# A nanobody against an AraC/XylS-type helix-turn-helix domain

The surface covered by this nanobody is mostly helical, with a mixture of hydrophobic and polar side chains and a small contribution from loops. It belongs to an HTH araC/xylS-type domain-containing protein from Prauserella muralis, and the sequence used may be just one domain of that protein. All structures and binding effects described here are computed predictions, not experimental findings.

Target sequence: MSAMIGKDCGQPAVVLRAVRLMERDPRLGTEKLNALLREAGVGRAVFDDEFALYVGMAPYEYLRVLRLSQVHAELAAARPERTRPEAVARRWGFRYGTAFVRWYSQQFAELPAQTLRG

Starting nanobody: QVQLVESGGGLVQAGGSLRLSCAASERTFFPLAMGWFRQAPGKEREFVAAITRVLGDTDYADSVKGRFTISRDNNKNTISLQMNSLKPEDTAVYYCAASFIPNGLSVESLYAHWGQGTQVTVSS

Computed backbone of the complex, before any changes:
Amino acid sequence: MSAMIGKDCGQPAVVLRAVRLMERDPRLGTEKLNALLREAGVGRAVFDDEFALYVGMAPYEYLRVLRLSQVHAELAAARPERTRPEAVARRWGFRYGTAFVRWYSQQFAELPAQTLRG
Amino acid sequence: QVQLVESGGGLVQAGGSLRLSCAASERTFFPLAMGWFRQAPGKEREFVAAITRVLGDTDYADSVKGRFTISRDNNKNTISLQMNSLKPEDTAVYYCAASFIPNGLSVESLYAHWGQGTQVTVSS
Repeated sequence: MSAMIGKDCGQPAVVLRAVRLMERDPRLGTEKLNALLREAGVGRAVFDDEFALYVGMAPYEYLRVLRLSQVHAELAAARPERTRPEAVARRWGFRYGTAFVRWYSQQFAELPAQTLRG
Repeated sequence: QVQLVESGGGLVQAGGSLRLSCAASERTFFPLAMGWFRQAPGKEREFVAAITRVLGDTDYADSVKGRFTISRDNNKNTISLQMNSLKPEDTAVYYCAASFIPNGLSVESLYAHWGQGTQVTVSS
């Protein structure tokens, strides 16, 4: 118990497996995550705590970071005249609004339209 | 504004070692991969090595495998490149770069932020 209080707790196998799944599929759903946790015999609350210690953010936040990065990559590769940022955002699970634009600009230091035209 | 700042470059004899470091200027900057590219005079910039932020997966150019080791530190916005058994062919400007994609580590076009570069010169 007390050994897990510091900054450098161990790297539990379930957190590493979850991160690898998320990086391979940024739209990873709750059902697949829960199946992983059941197989590993790890409760959700314990997993969330260990994930946050290892990754530095909650699982849903990390998935959001990954999906934002996919939007950025698609916009950077897209033809501006054939692409709507709103549609790209929706494919990755975002409603195109103030929160999305704030998250995007905080992460990439530019607006979605700027990435598209760039 | 995010800046990547390289350090540790210099002049070294063939067979020697150098350690490069790179730090991001903003603590809220959250790249998912960071790495090194290099450009020798008259040549195109080429991939050297990269590491992912969370899992620590690495990739290396074939020309440096076994001689160079990339690592990251605990703050995750800093990487280092240990360069051993240096050769004159390693002479180049070395650029730190950061990507928001934790895959395709050798794909230059995925890197969104770049440092100014640090010179490494290996004399025979």

Numbering is sequential along each chain and follows no antibody scheme. In the starting complex, binder F30 in CDR1 lies against target M57 and V65. In CDR2, binder V54 and L55 cover the area around target V19, and binder D57 forms a salt bridge with target R20. In CDR3, binder F100 and I101 meet target S69, while binder P102 rests on target E23 and L66.

Mutations are always in the binder. Each variant is made from, and compared with, the parent sequence, meaning the best design up to that point.

## Hydrophobic contacts of the three loops

F30Y adds a hydroxyl to the CDR1 ring that lies against target M57 and V65. The mutation is predicted to be neutral, and the parent sequence is retained. Y30 keeps both contacts, and binder N103 gains a hydrogen bond to the backbone of target E23. The shared ring probably does the packing, with little added by the hydroxyl.

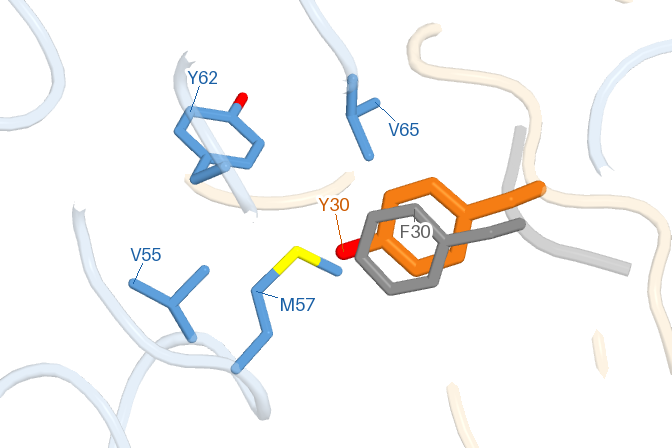
F30Y beside target V55, M57, Y62 and V65, with the old side chain in gray, the new one in orange and target residues in blue. In every panel, a dashed line is a polar contact in that particular model; the description keeps to bonds found in a majority of the models.

The next variant combines F29L and V54M. Binder F29 has no stable contact, whereas binder V54 touches target V19, Y54, V55 and Y62 and makes a backbone hydrogen bond to target Y54. The modelled interface improves, and both mutations are carried forward. L29 only grazes target Q107, while M54 keeps the hydrogen bond and the packing on target V19, V55 and Y62. Flexible methionine may fit this hydrophobic patch better, but the two mutations cannot be credited separately.

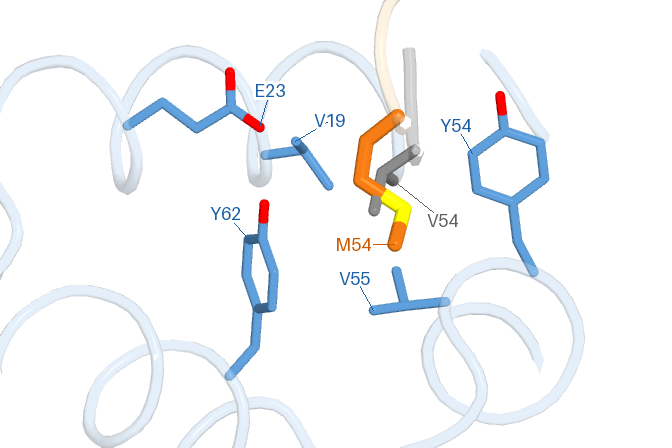
V54M among target V19, E23, Y54, V55 and Y62.

In CDR3, F100Y alters a residue that packs against target F108 and hydrogen-bonds through its backbone to target S69. This change is predicted to be beneficial and joins the parent sequence. Y100 preserves those interactions and also packs against target S69 and H72. Tyrosine plausibly suits a partly polar site, offering a ring to the aromatic neighbours and a hydroxyl that tolerates water.

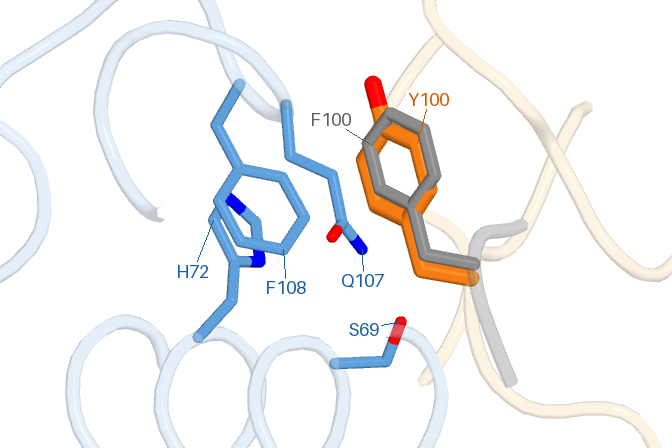
F100Y with target S69, H72, Q107 and F108.

## Binder position 32 and target Y62

L32Q and Y100E together replace the CDR1 leucine resting on target Y62 and the tyrosine set against target S69, H72 and F108. The modelled interface deteriorates sharply, and the pair is discarded. The nanobody adopts a different pose, with Q32 touching target M57 and hydrogen-bonding to the backbone of target V55, and E100 making no lasting contact. Loss of hydrophobic packing at either position could be responsible.

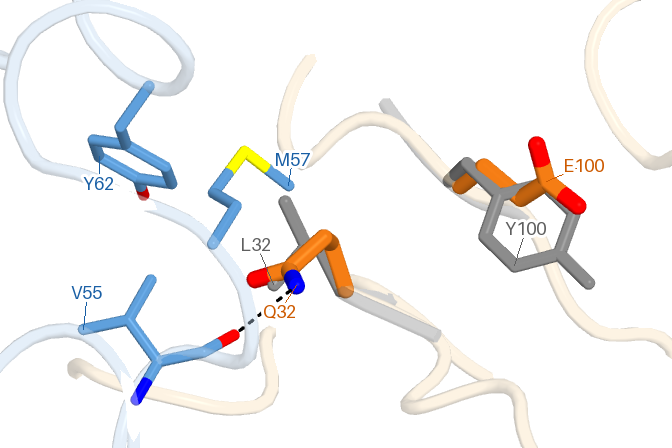
The L32Q, Y100E variant near target V55, M57 and Y62, with the old binder superimposed on the new pose.

L32P changes only the leucine that contacts target Y62. It is predicted to be strongly deleterious. P32 still touches Y62, but the pose shifts, separating binder F30 from target M57, binder M54 from target Y62 and binder Y100 from target H72. New contacts, from binder Q1 to target A109 and from Y100 to target V65 and Q107, evidently do not compensate. Proline's short reach and constrained backbone may disturb how the loops sit.

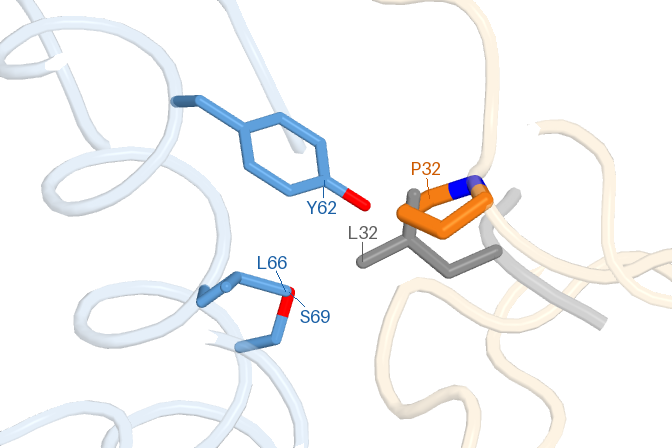
L32P beside target Y62, L66 and S69.

L32F and L55W enlarge both the leucine on target Y62 and the CDR2 leucine on target L16, V19 and R20. The predicted effect is severely deleterious. No reliable binding pose emerges, so new contacts cannot be assigned. Crowding is plausible at either site.

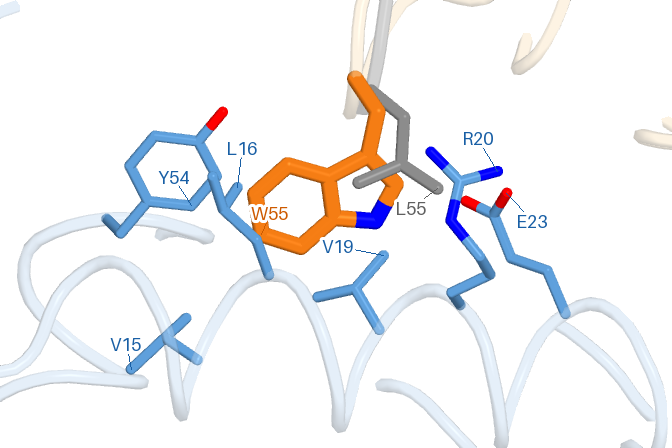
L55W near target L16, V19, R20 and E23, with the L32F, L55W variant superimposed on the earlier design's pose.

Another variant pairs L55W with L32H, placing a smaller, more polar ring where leucine meets target Y62. Here too the modelled interface deteriorates greatly, and the nanobody's placement is uncertain. The shared tryptophan could account for both results, although the substitutions at position 32 may also contribute.

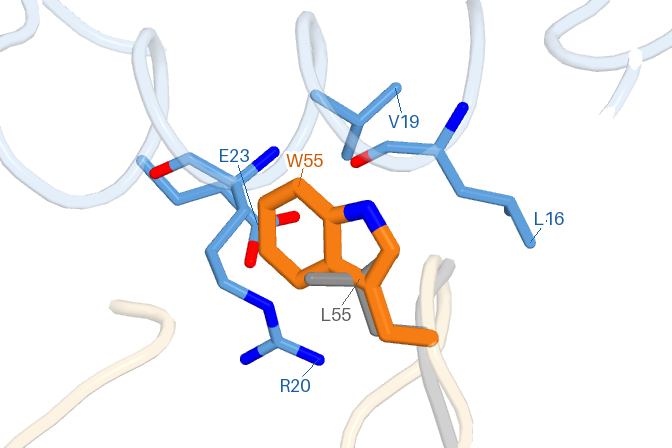
L55W against target L16, V19, R20 and E23, with the L32H, L55W variant superimposed on the earlier design's pose.

## CDR3 along the helix bearing target S69

Y100I puts a branched aliphatic side chain in place of the ring that contacts target S69, H72 and F108. The mutation is predicted to be deleterious, so tyrosine stays. I100 retains the same partners and the backbone hydrogen bond, and binder T28 gains a contact with target A109. The contacts alone do not explain the loss, but isoleucine may fit the target's rings less well than a flat aromatic face does.

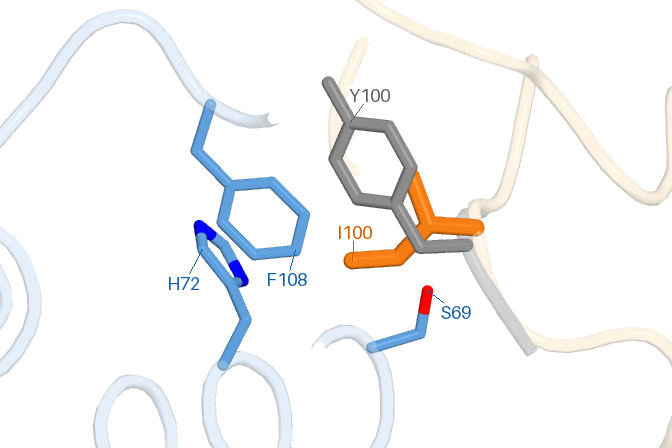
Y100I with target S69, H72 and F108.

Y100Q offers the same site a flexible amide. The modelled interface deteriorates markedly. Q100 keeps the backbone hydrogen bond and the packing on target S69 and F108, but loses target H72. The larger penalty than with isoleucine suggests that nonpolar surface matters here as well as shape.

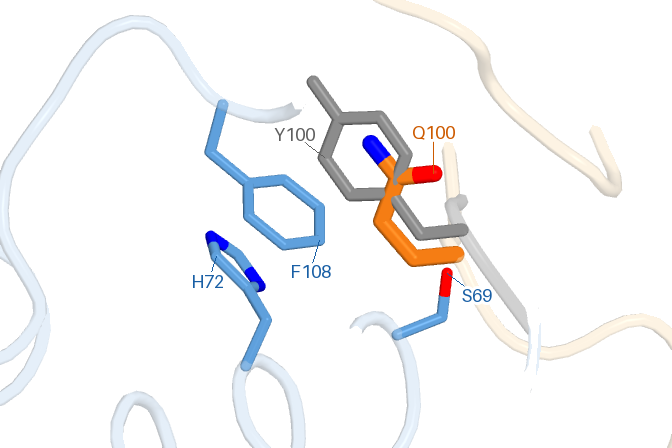
Y100Q beside target S69, H72 and F108.

The neighbouring binder residue, I101, lies on target S69, Q70 and A73 in the parent sequence. Its replacement in I101L is predicted to be neutral and is not adopted. L101 keeps S69 and A73 but leaves Q70, and binder N103 loses a hydrogen bond to the backbone of target E23. Either isomer seems to cover this stretch of helix adequately.

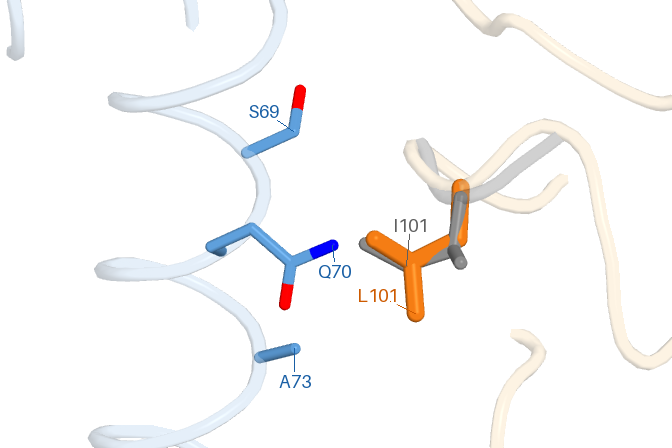
I101L against target S69, Q70 and A73.

## Side chains across CDR1, CDR2 and CDR3

L29D introduces a negative charge at a CDR1 position with no persistent target contact. The modelled interface is essentially unchanged, and leucine remains. D29 only brushes target Q107 and F108, so the charge can probably stay in water at little cost.

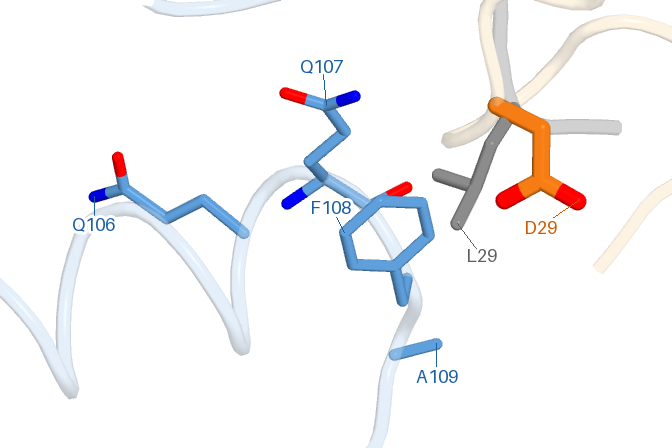
L29D near target Q106, Q107, F108 and A109.

L32I and L55I move the branch point in the leucines that contact target Y62 and target L16, V19 and R20, respectively. Together they are predicted to be strongly deleterious. I32 touches target Y62 and L66, and binder F30 gains Y62, but I55 no longer reaches target L16. Binder P102 also loses target L66, and the hydrogen bond from binder N103 to target E23 disappears. Because size and hydrophobicity are preserved, shape probably matters at one or both positions.

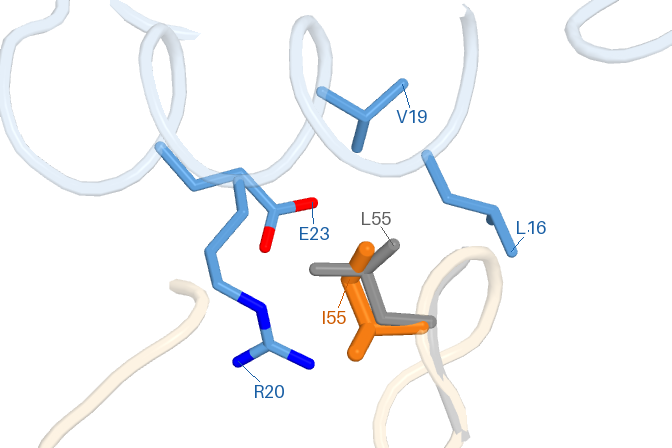
L55I with target L16, V19, R20 and E23.

L55F alone places a ring where binder L55 meets target L16, V19 and R20. The modelled interface deteriorates severely, and no dependable pose is found. This helical surface probably accommodates leucine but not a bulky, rigid ring, an interpretation consistent with both tryptophan variants.

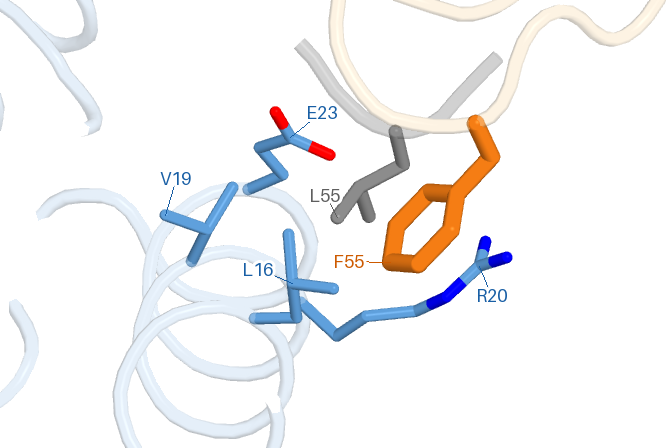
L55F beside target L16, V19, R20 and E23.

Y100S reduces the side chain on target S69, H72 and F108 to a small alcohol. A strongly deleterious effect is predicted. S100 keeps the existing backbone hydrogen bond and adds hydrogen bonds to target H72 and the backbone of target S69, but it cannot reach target F108. Binder F30 also loses target M57, and binder N103 loses its bond to target E23. The added polar interactions apparently cannot replace the packing of a ring.

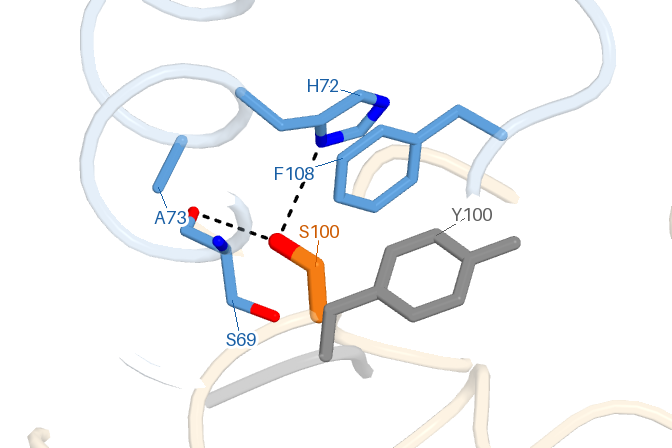
Y100S with target S69, H72, A73 and F108.

L29D next appears with L32Y, changing both the largely free leucine and the one on target Y62. The modelled interface deteriorates drastically, leaving no trustworthy pose. Since L29D alone is predicted to be neutral, L32Y is the likely cause, perhaps because its ring needs more room than the site allows.

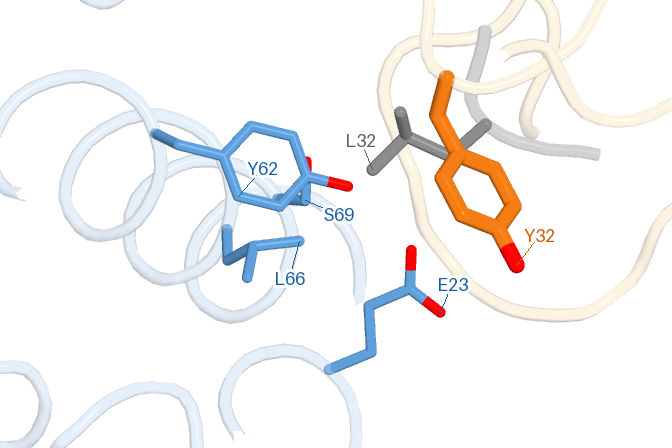
L32Y near target E23, Y62, L66 and S69.

## The CDR1 loop and binder position 54

L29R brings a long, positively charged side chain to the position where leucine has no stable partner. It is predicted to be neutral, and the parent sequence stands. R29 makes only glancing contact with target Q107. Tolerance of either charge suggests an exposed position.

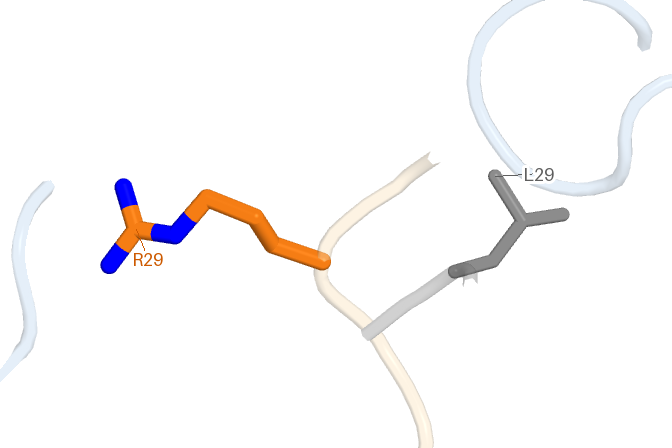
L29R, with the old binder superimposed on the new pose and no target residue close enough to be drawn.

M54L replaces the methionine that packs on target V19, V55 and Y62. The modelled interface neither improves nor deteriorates appreciably, so methionine is kept. L54 reproduces that packing and the backbone hydrogen bond to target Y54. The patch appears to accept a medium-sized hydrophobic side chain without needing sulfur.

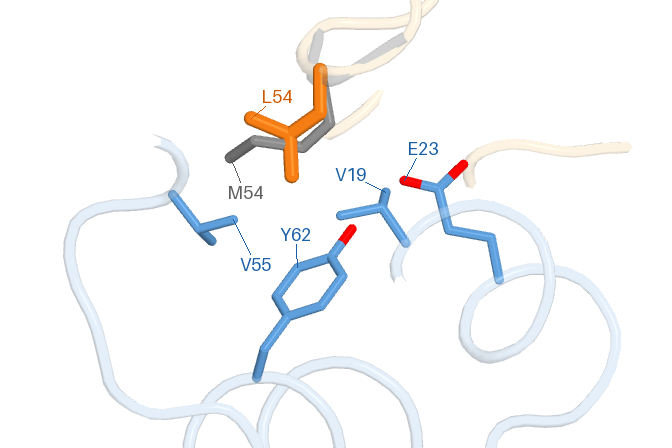
M54L among target V19, E23, V55 and Y62.

P31I removes a CDR1 proline that has no sustained contact with the target. The mutation is predicted to be beneficial and is carried forward. I31 makes no steady contact either, but binder R27 gains a hydrogen bond to the backbone of target Q106, and binder F30 exchanges target M57 for Q107. The effect is probably indirect, with release of the proline constraint letting the loop settle differently.

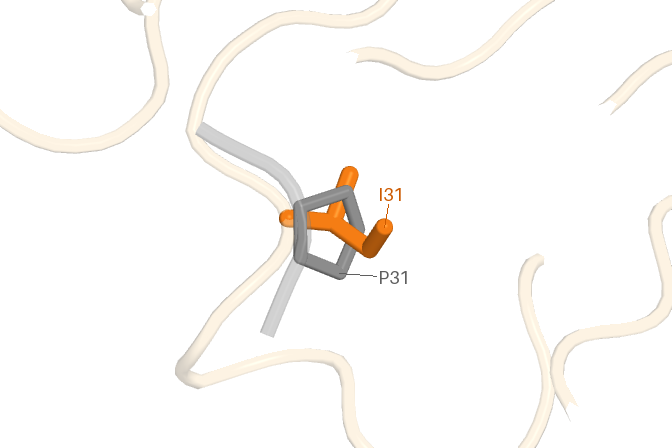
P31I, with no target residue close enough to be drawn.

## The assembled interface

The best design carries F29L, P31I, V54M and F100Y. Its predicted binding is much better than that of the starting nanobody, and its interface is modelled with confidence. In this complex, binder L29 packs on target M57 and binder R27 also touches target A109.

Final sequence: QVQLVESGGGLVQAGGSLRLSCAASERTLFILAMGWFRQAPGKEREFVAAITRMLGDTDYADSVKGRFTISRDNNKNTISLQMNSLKPEDTAVYYCAASYIPNGLSVESLYAHWGQGTQVTVSS

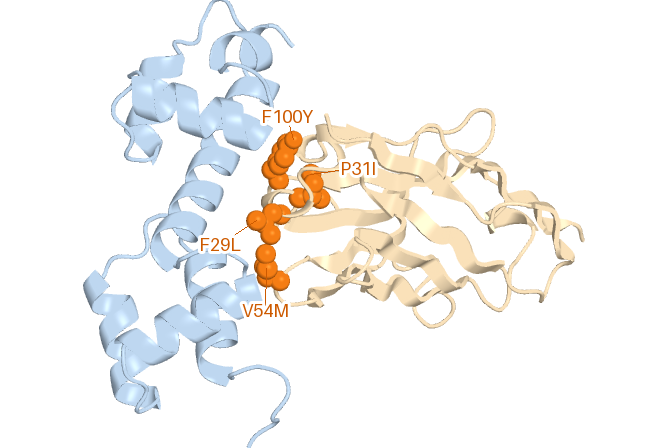
The whole final complex, with the target in pale blue, the binder in pale orange and side chains that differ from the start as orange spheres.

The predictions favor an aromatic residue at binder position 100, preferably tyrosine, against target H72 and F108, with its backbone bonded to target S69. They favor leucine at binder position 32, on target Y62, and at position 55, on target L16, V19 and R20. Methionine or leucine suits position 54, isoleucine or leucine suits position 101, and either phenylalanine or tyrosine is accepted at position 30 in the background tested. Isoleucine is preferred to proline at position 31, while position 29 tolerates either charge before that change. The salt bridge from binder D57 to target R20 and the packing of binder P102 on target E23 and L66 persist, although neither position is varied.

The changes to avoid, according to the predictions, are non-aromatic and especially polar residues at position 100, proline at position 32, and bulky rings at position 55 and probably 32. Even replacing both leucines with isoleucine is disfavored, which suggests that this surface selects for side-chain shape as well as hydrophobicity.